# Reading a minibinder interface on holo-[acyl-carrier-protein] synthase

The target is holo-[acyl-carrier-protein] synthase from Bacillota: MVKGIGIDLIEINRVKEVFLRFPQKFVERIFTEAEQDYIFSHKNLYPYLAVRFAAKEAVMKSLGCGWGEIGFKEIEVIRNDSGKPGVRLSGRALQRAKNLKITEVLISLSHSRNYGIAQAVSQ

The starting design is a 69-residue minibinder: MEEVKKEVVELLEQMYDEFPDEVEEYQEEVEDEDITPSQLRLAVTEIADFFEDEGYEEFARAISKYFRN

Predicted complex (target, then binder):
Amino acid sequence: MVKGIGIDLIEINRVKEVFLRFPQKFVERIFTEAEQDYIFSHKNLYPYLAVRFAAKEAVMKSLGCGWGEIGFKEIEVIRNDSGKPGVRLSGRALQRAKNLKITEVLISLSHSRNYGIAQAVSQ
Amino acid sequence: MEEVKKEVVELLEQMYDEFPDEVEEYQEEVEDEDITPSQLRLAVTEIADFFEDEGYEEFARAISKYFRN
Repeated sequence: MVKGIGIDLIEINRVKEVFLRFPQKFVERIFTEAEQDYIFSHKNLYPYLAVRFAAKEAVMKSLGCGWGEIGFKEIEVIRNDSGKPGVRLSGRALQRAKNLKITEVLISLSHSRNYGIAQAVSQ
Repeated sequence: MEEVKKEVVELLEQMYDEFPDEVEEYQEEVEDEDITPSQLRLAVTEIADFFEDEGYEEFARAISKYFRN
């Protein structure tokens, strides 16, 4: 059934500050091209940027990953056929999930004016 | 996480003579006892980006190794 859960709450302004200081380096380090395309398609991109950062952390927690065990780009936030957010794993993140017999990672994303939050369930 | 904090603080000391204000600011944030894992990852990302932008690519790689294997 459920094998892991993770949640992450993050300040949108702190993510915005880091992004604005080094926009290209920040996004290239953290996000895939597909994620970048989706985030930057929004006029107010900062909540989408922040919740996708939080989603990667939430997924890492749901897989029981420590620091340095997997890369941020190995956890890709995608849009399902329904248009709802989903997760695609690659590389070591995918191998970790296979080793734990996790067949699916589900996410839910939300934000307010100041905060982004992401929850992940691995099953 | 305390091991990551300690290692980042120690690495930053190497740059103190050249960037005293930045090192002090970054060390204070990293040593905040209330910092969460995601806030620490964000701080480490910013530190790596700063030093890479200043031309210290090898130092930036050392700092950023906490994101990958």

The site combines a hydrophobic patch (V15, V18, F22, F26, F53), basic residues along its edge (R14, R21, K25, R29), the acidic D8 and E57, and a loop bearing W67. The binder covers it mainly with helix 3.

All structures and outcomes here are computed, and none is measured. Each candidate changes one binder residue in the baseline, the best design so far.

## The binder's tail and helix 3

Binder R68, in the C-terminal loop, only grazes target G68. Should we prioritize R68->G? Yes, predicted binding rises. The new glycine's backbone hydrogen-bonds to target R92, and binder N69 reaches target F72. Glycine may let the tail settle, while removing a positive charge near R92. The change enters the baseline.

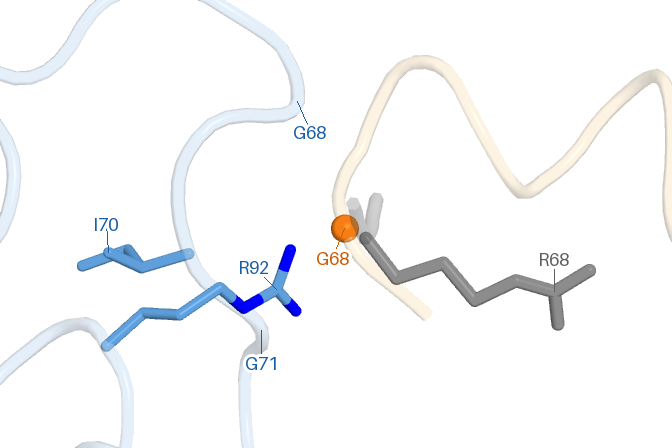
R68->G beside target G68, I70, G71 and R92, with the old side chain gray, the new one orange and target residues blue. Dashes in these pictures mark polar contacts in a single prediction; only those that persist from model to model count as bonds in the text.

Binder D49 lies against target F22 and K25 and forms a salt bridge with R29. Would swapping in D49->N improve our hit? No, it is predicted to be a lateral move. Asparagine keeps the packing and hydrogen-bonds to R29, so a neutral partner seems sufficient. The baseline keeps D49.

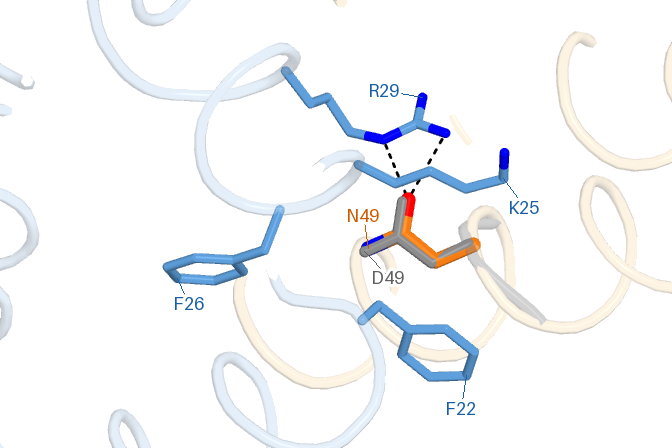
D49->N with target F22, K25, F26 and R29.

Binder S38 hydrogen-bonds to target D8 and rests against E57. How would a candidate carrying S38->L fare? Likely worse than the baseline. Leucine touches target D8, I10, F53, A54 and E57, but the hydrogen bond is gone. Greasy bulk beside two carboxylates is probably a poor trade, and serine stays.

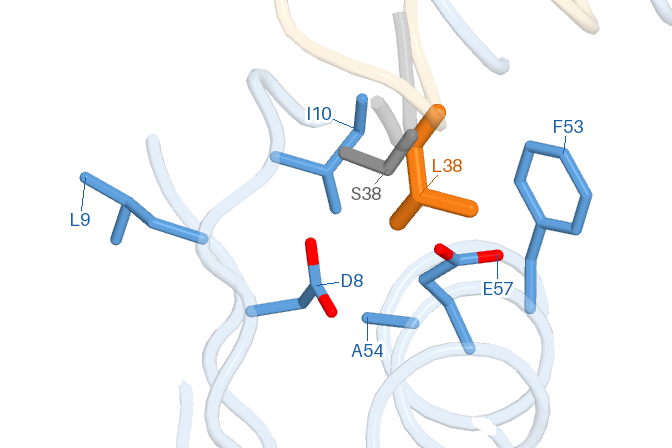
S38->L with target D8, I10, F53, A54 and E57.

## Around the aromatic residues

Binder Y66, in helix 4, shares a backbone hydrogen bond with target G68. Is Y66->F worth making? Not for binding, where no change is expected. Neighboring contacts shift, but the bond survives, since it never involves the hydroxyl. We keep tyrosine.

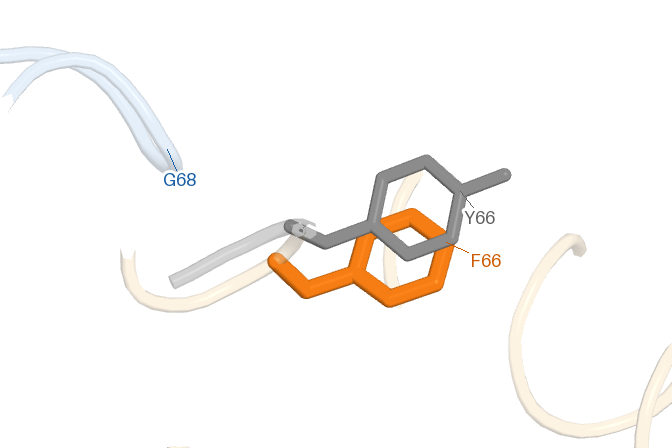
Y66->F with target G68.

Binder T45, midway along helix 3, sits against target F26 and I30. Does T45->Y bind worse than the baseline? Yes, according to the prediction. Tyrosine spreads over target V18, F22, K25, F26 and R29 and hydrogen-bonds to the backbone of K25 and F26. Yet it leaves I30, and binder Y26 loses its bond to target R21. The ring may be too large for the helix to seat well, so T45 remains.

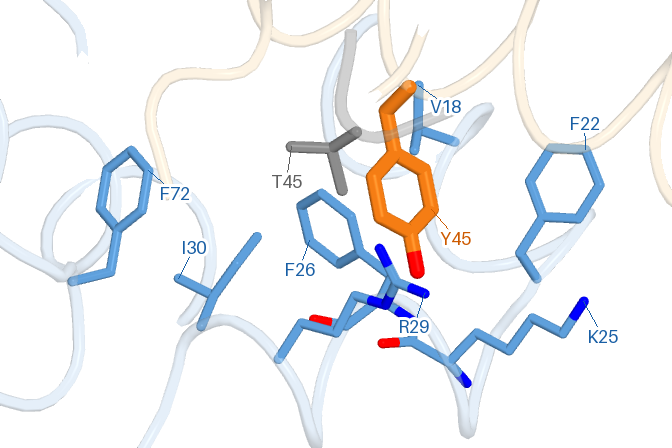
T45->Y with target V18, F22, K25, F26, R29 and I30.

Binder L40, also in helix 3, leans on target W67. Would L40->Q disrupt binding? Yes, the modelled binding weakens. Glutamine still touches W67, but a polar amide is presumably a poorer cover for the indole ring. Leucine is retained.

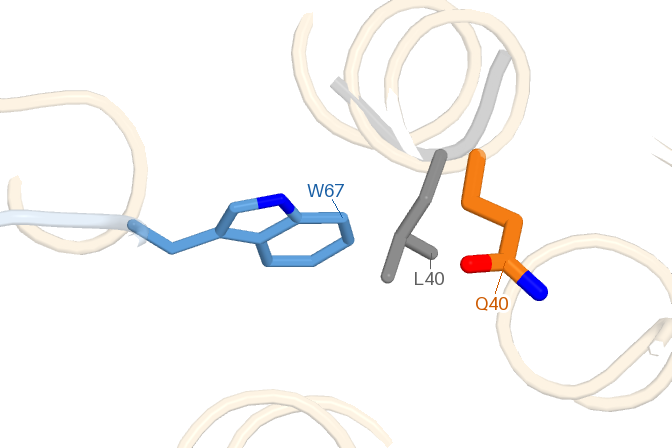
L40->Q with target W67.

Binder F67, in helix 4, also meets target W67. Does F67->L deserve priority? Yes, predicted binding rises sharply. Leucine lies against target F72 instead, while binder N69 lets go of F72. A smaller, branched side chain may fit better here, although the contacts alone do not explain so large a gain. The baseline now carries R68->G/F67->L.

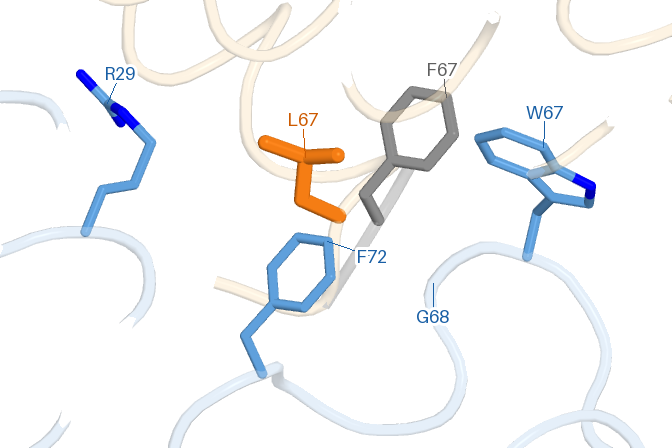
F67->L with target R29, W67, G68 and F72.

Binder Y66 still holds target G68 through its backbone. With leucine next door, would Y66->F be an improvement? No, the two are predicted to be about level. The same bond forms, again suggesting a dispensable hydroxyl, and the baseline stands.

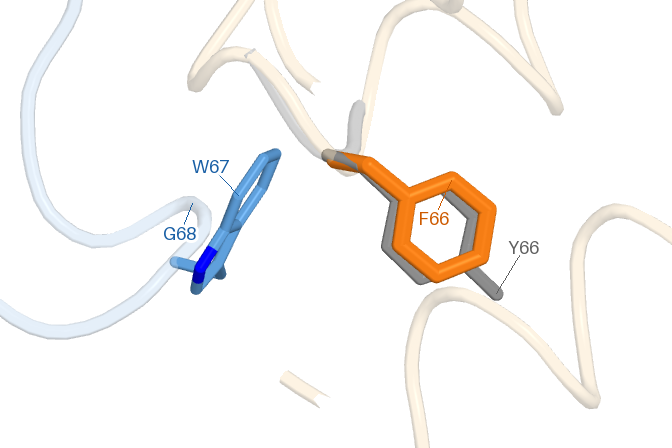
Y66->F with target W67 and G68.

## The charged edges and the start of helix 3

Binder E46 forms salt bridges with target R14 and R21 and touches V18. Were the binder to carry E46->D, how would it do? Likely on par with the baseline. Aspartate keeps both bridges and the V18 contact, perhaps because the flexible arginines make up the distance. Glutamate stays.

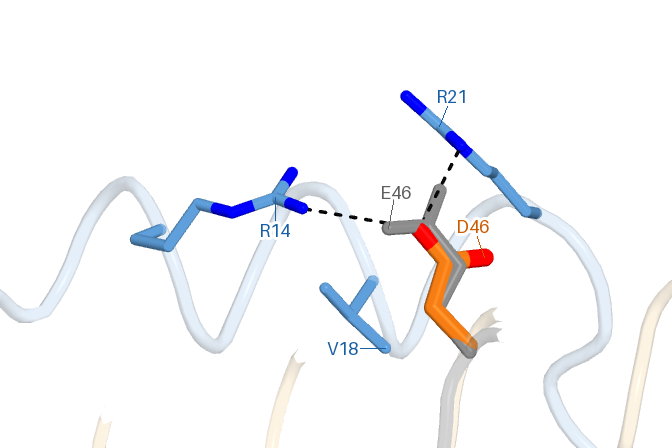
E46->D with target R14, V18 and R21.

Binder P37, early in helix 3, merely brushes target E57 and W67. Is P37->K worth a try? No change in binding is expected. Lysine packs against both but forms no salt bridge, and binder R41 loses some packing with E57. These effects may cancel, and we leave proline in place.

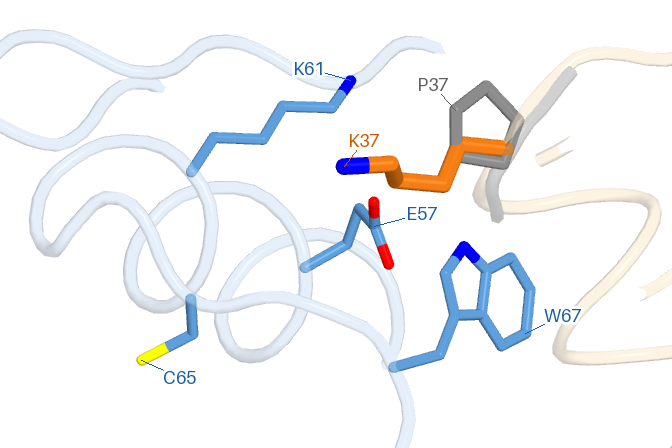
P37->K with target E57, K61, C65 and W67.

Binder S38 still bonds to target D8 and touches E57. Is S38->L worse than this newer baseline? Yes, far worse in the prediction. Leucine again trades the hydrogen bond for wider packing, and binder R41 slips off target M60, which suggests crowding. The change is dropped.

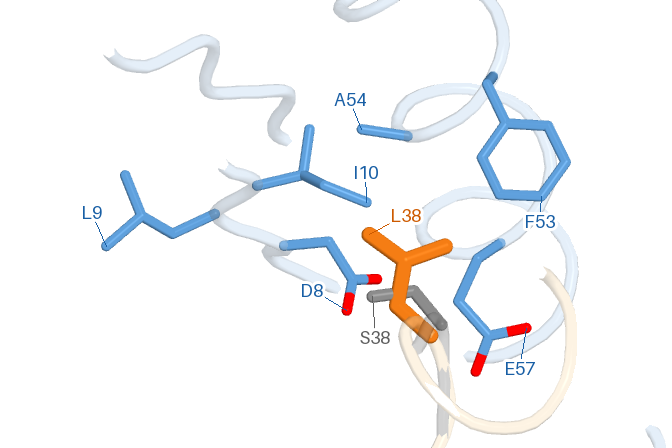
S38->L with target D8, I10, F53, A54 and E57.

## Along the face of helix 3

Binder V44 makes no consistent contact with the target. Would V44->L upset binding? No, it is predicted to enhance it. Leucine reaches target W67, joining binder M1, V4 and L40, and its extra length probably improves the nonpolar cover of the ring. This candidate becomes the baseline.

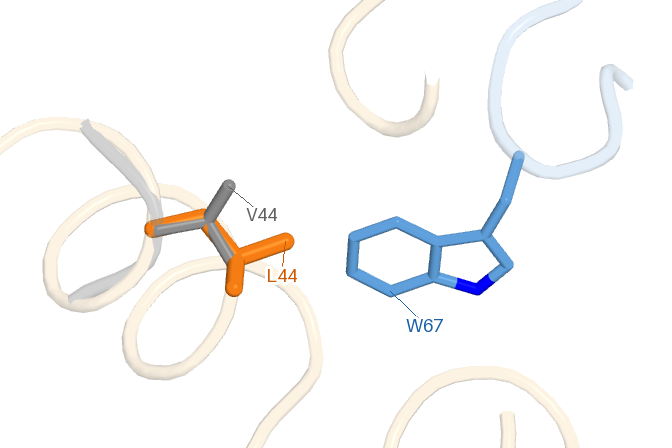
V44->L with target W67.

Binder S38 sits by two target acids, bonding to D8 and touching E57. Should S38->K go to the front of the queue? No, predicted binding falls steeply. Lysine touches target D8, I10, F53 and E57 and bonds to the backbone of L9, but makes no salt bridge and loses serine's bond to D8. As with leucine, the space seems too tight for a larger residue. Serine stays.

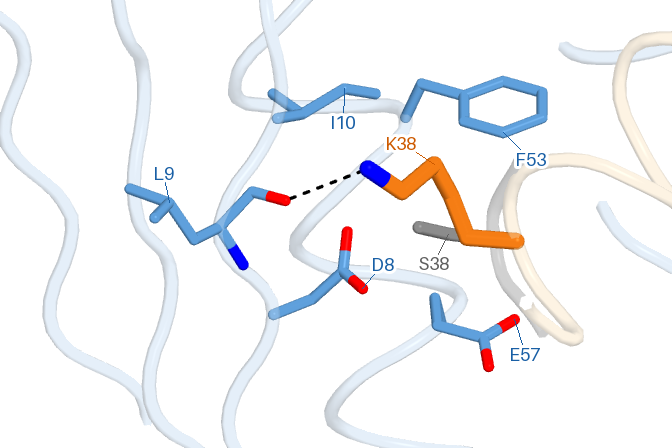
S38->K with target D8, L9, I10, F53 and E57.

Binder E46 continues to bridge target R14 and R21 beside V18. Would E46->D improve on the present baseline? No, the prediction is a sideways step. Aspartate makes the same contacts, so either length of acid appears to serve. We keep E46.

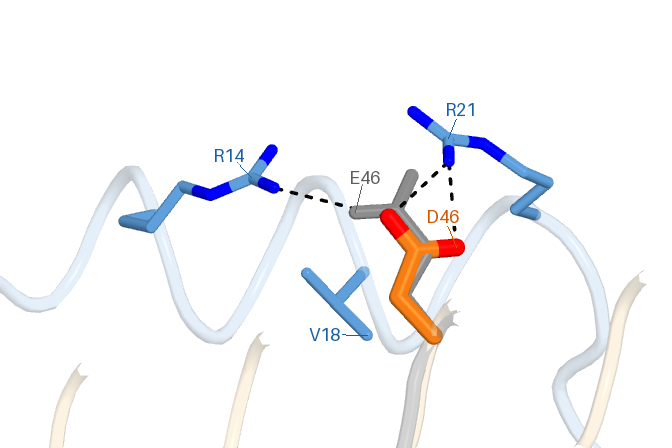
E46->D with target R14, V18 and R21.

## Beside the W67 loop

Binder Y66 retains its backbone bond to target G68. How would Y66->F fare with L44 present? Likely much the same as the baseline. The bond persists, apparently indifferent to which ring is attached, and the change is not adopted.

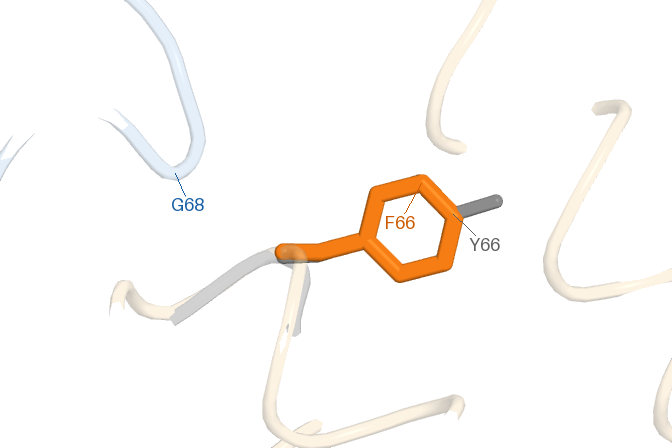
Y66->F with target G68.

Binder R41, in helix 3, forms a salt bridge with target E57 and lies along M60, W67 and F72. Is R41->T worthwhile? Probably not, as binding is predicted to fall. Threonine hydrogen-bonds to E57 and touches F53, W67 and F72, but gives up the charge pair and M60. Arginine's combination of charge and reach likely matters, so it stays.

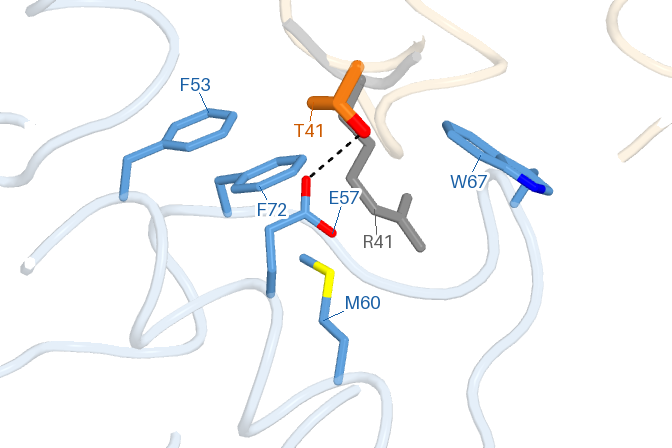
R41->T with target F53, E57, M60, W67 and F72.

## What the site asks of a binder

The best design overall carries R68->G/F67->L/V44->L. It is predicted to bind far better than the start, with a confidently modelled interface: MEEVKKEVVELLEQMYDEFPDEVEEYQEEVEDEDITPSQLRLALTEIADFFEDEGYEEFARAISKYLGN

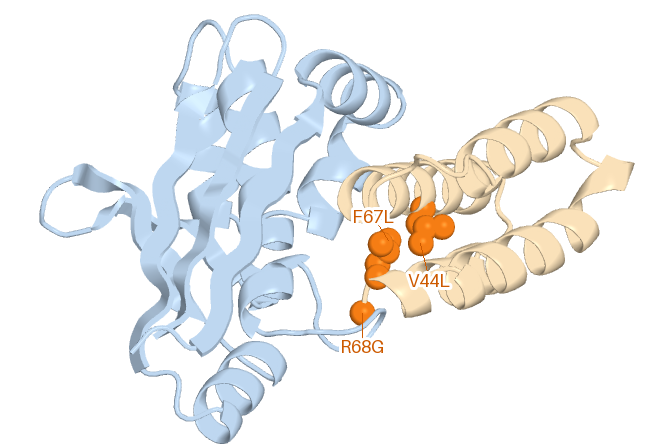
The final complex, with the target pale blue, the binder pale orange and side chains that differ from the start as orange spheres.

The predictions favor a binder anchored by helix 3, with a small hydrogen-bonding serine at 38 facing target D8, arginine at 41 pairing with E57, and a compact threonine at 45 against F26 and I30. Binder L42 occupies the hydrophobic patch, though no candidate tests it. Target W67 is best served by leucines at binder positions 40 and 44, and target F72 by leucine at 67. Glycine at binder position 68 suits the approach to target R92.

There is latitude elsewhere in the binder: either acid at 46 for target R14 and R21, aspartate or asparagine at 49 for target R29, tyrosine or phenylalanine at 66, and proline or lysine at 37. The predictions argue against bulk at 38 or 45, a polar amide at 40, and trading the arginine at 41 for a short, neutral residue. Touching more of the target is no guarantee of better predicted binding.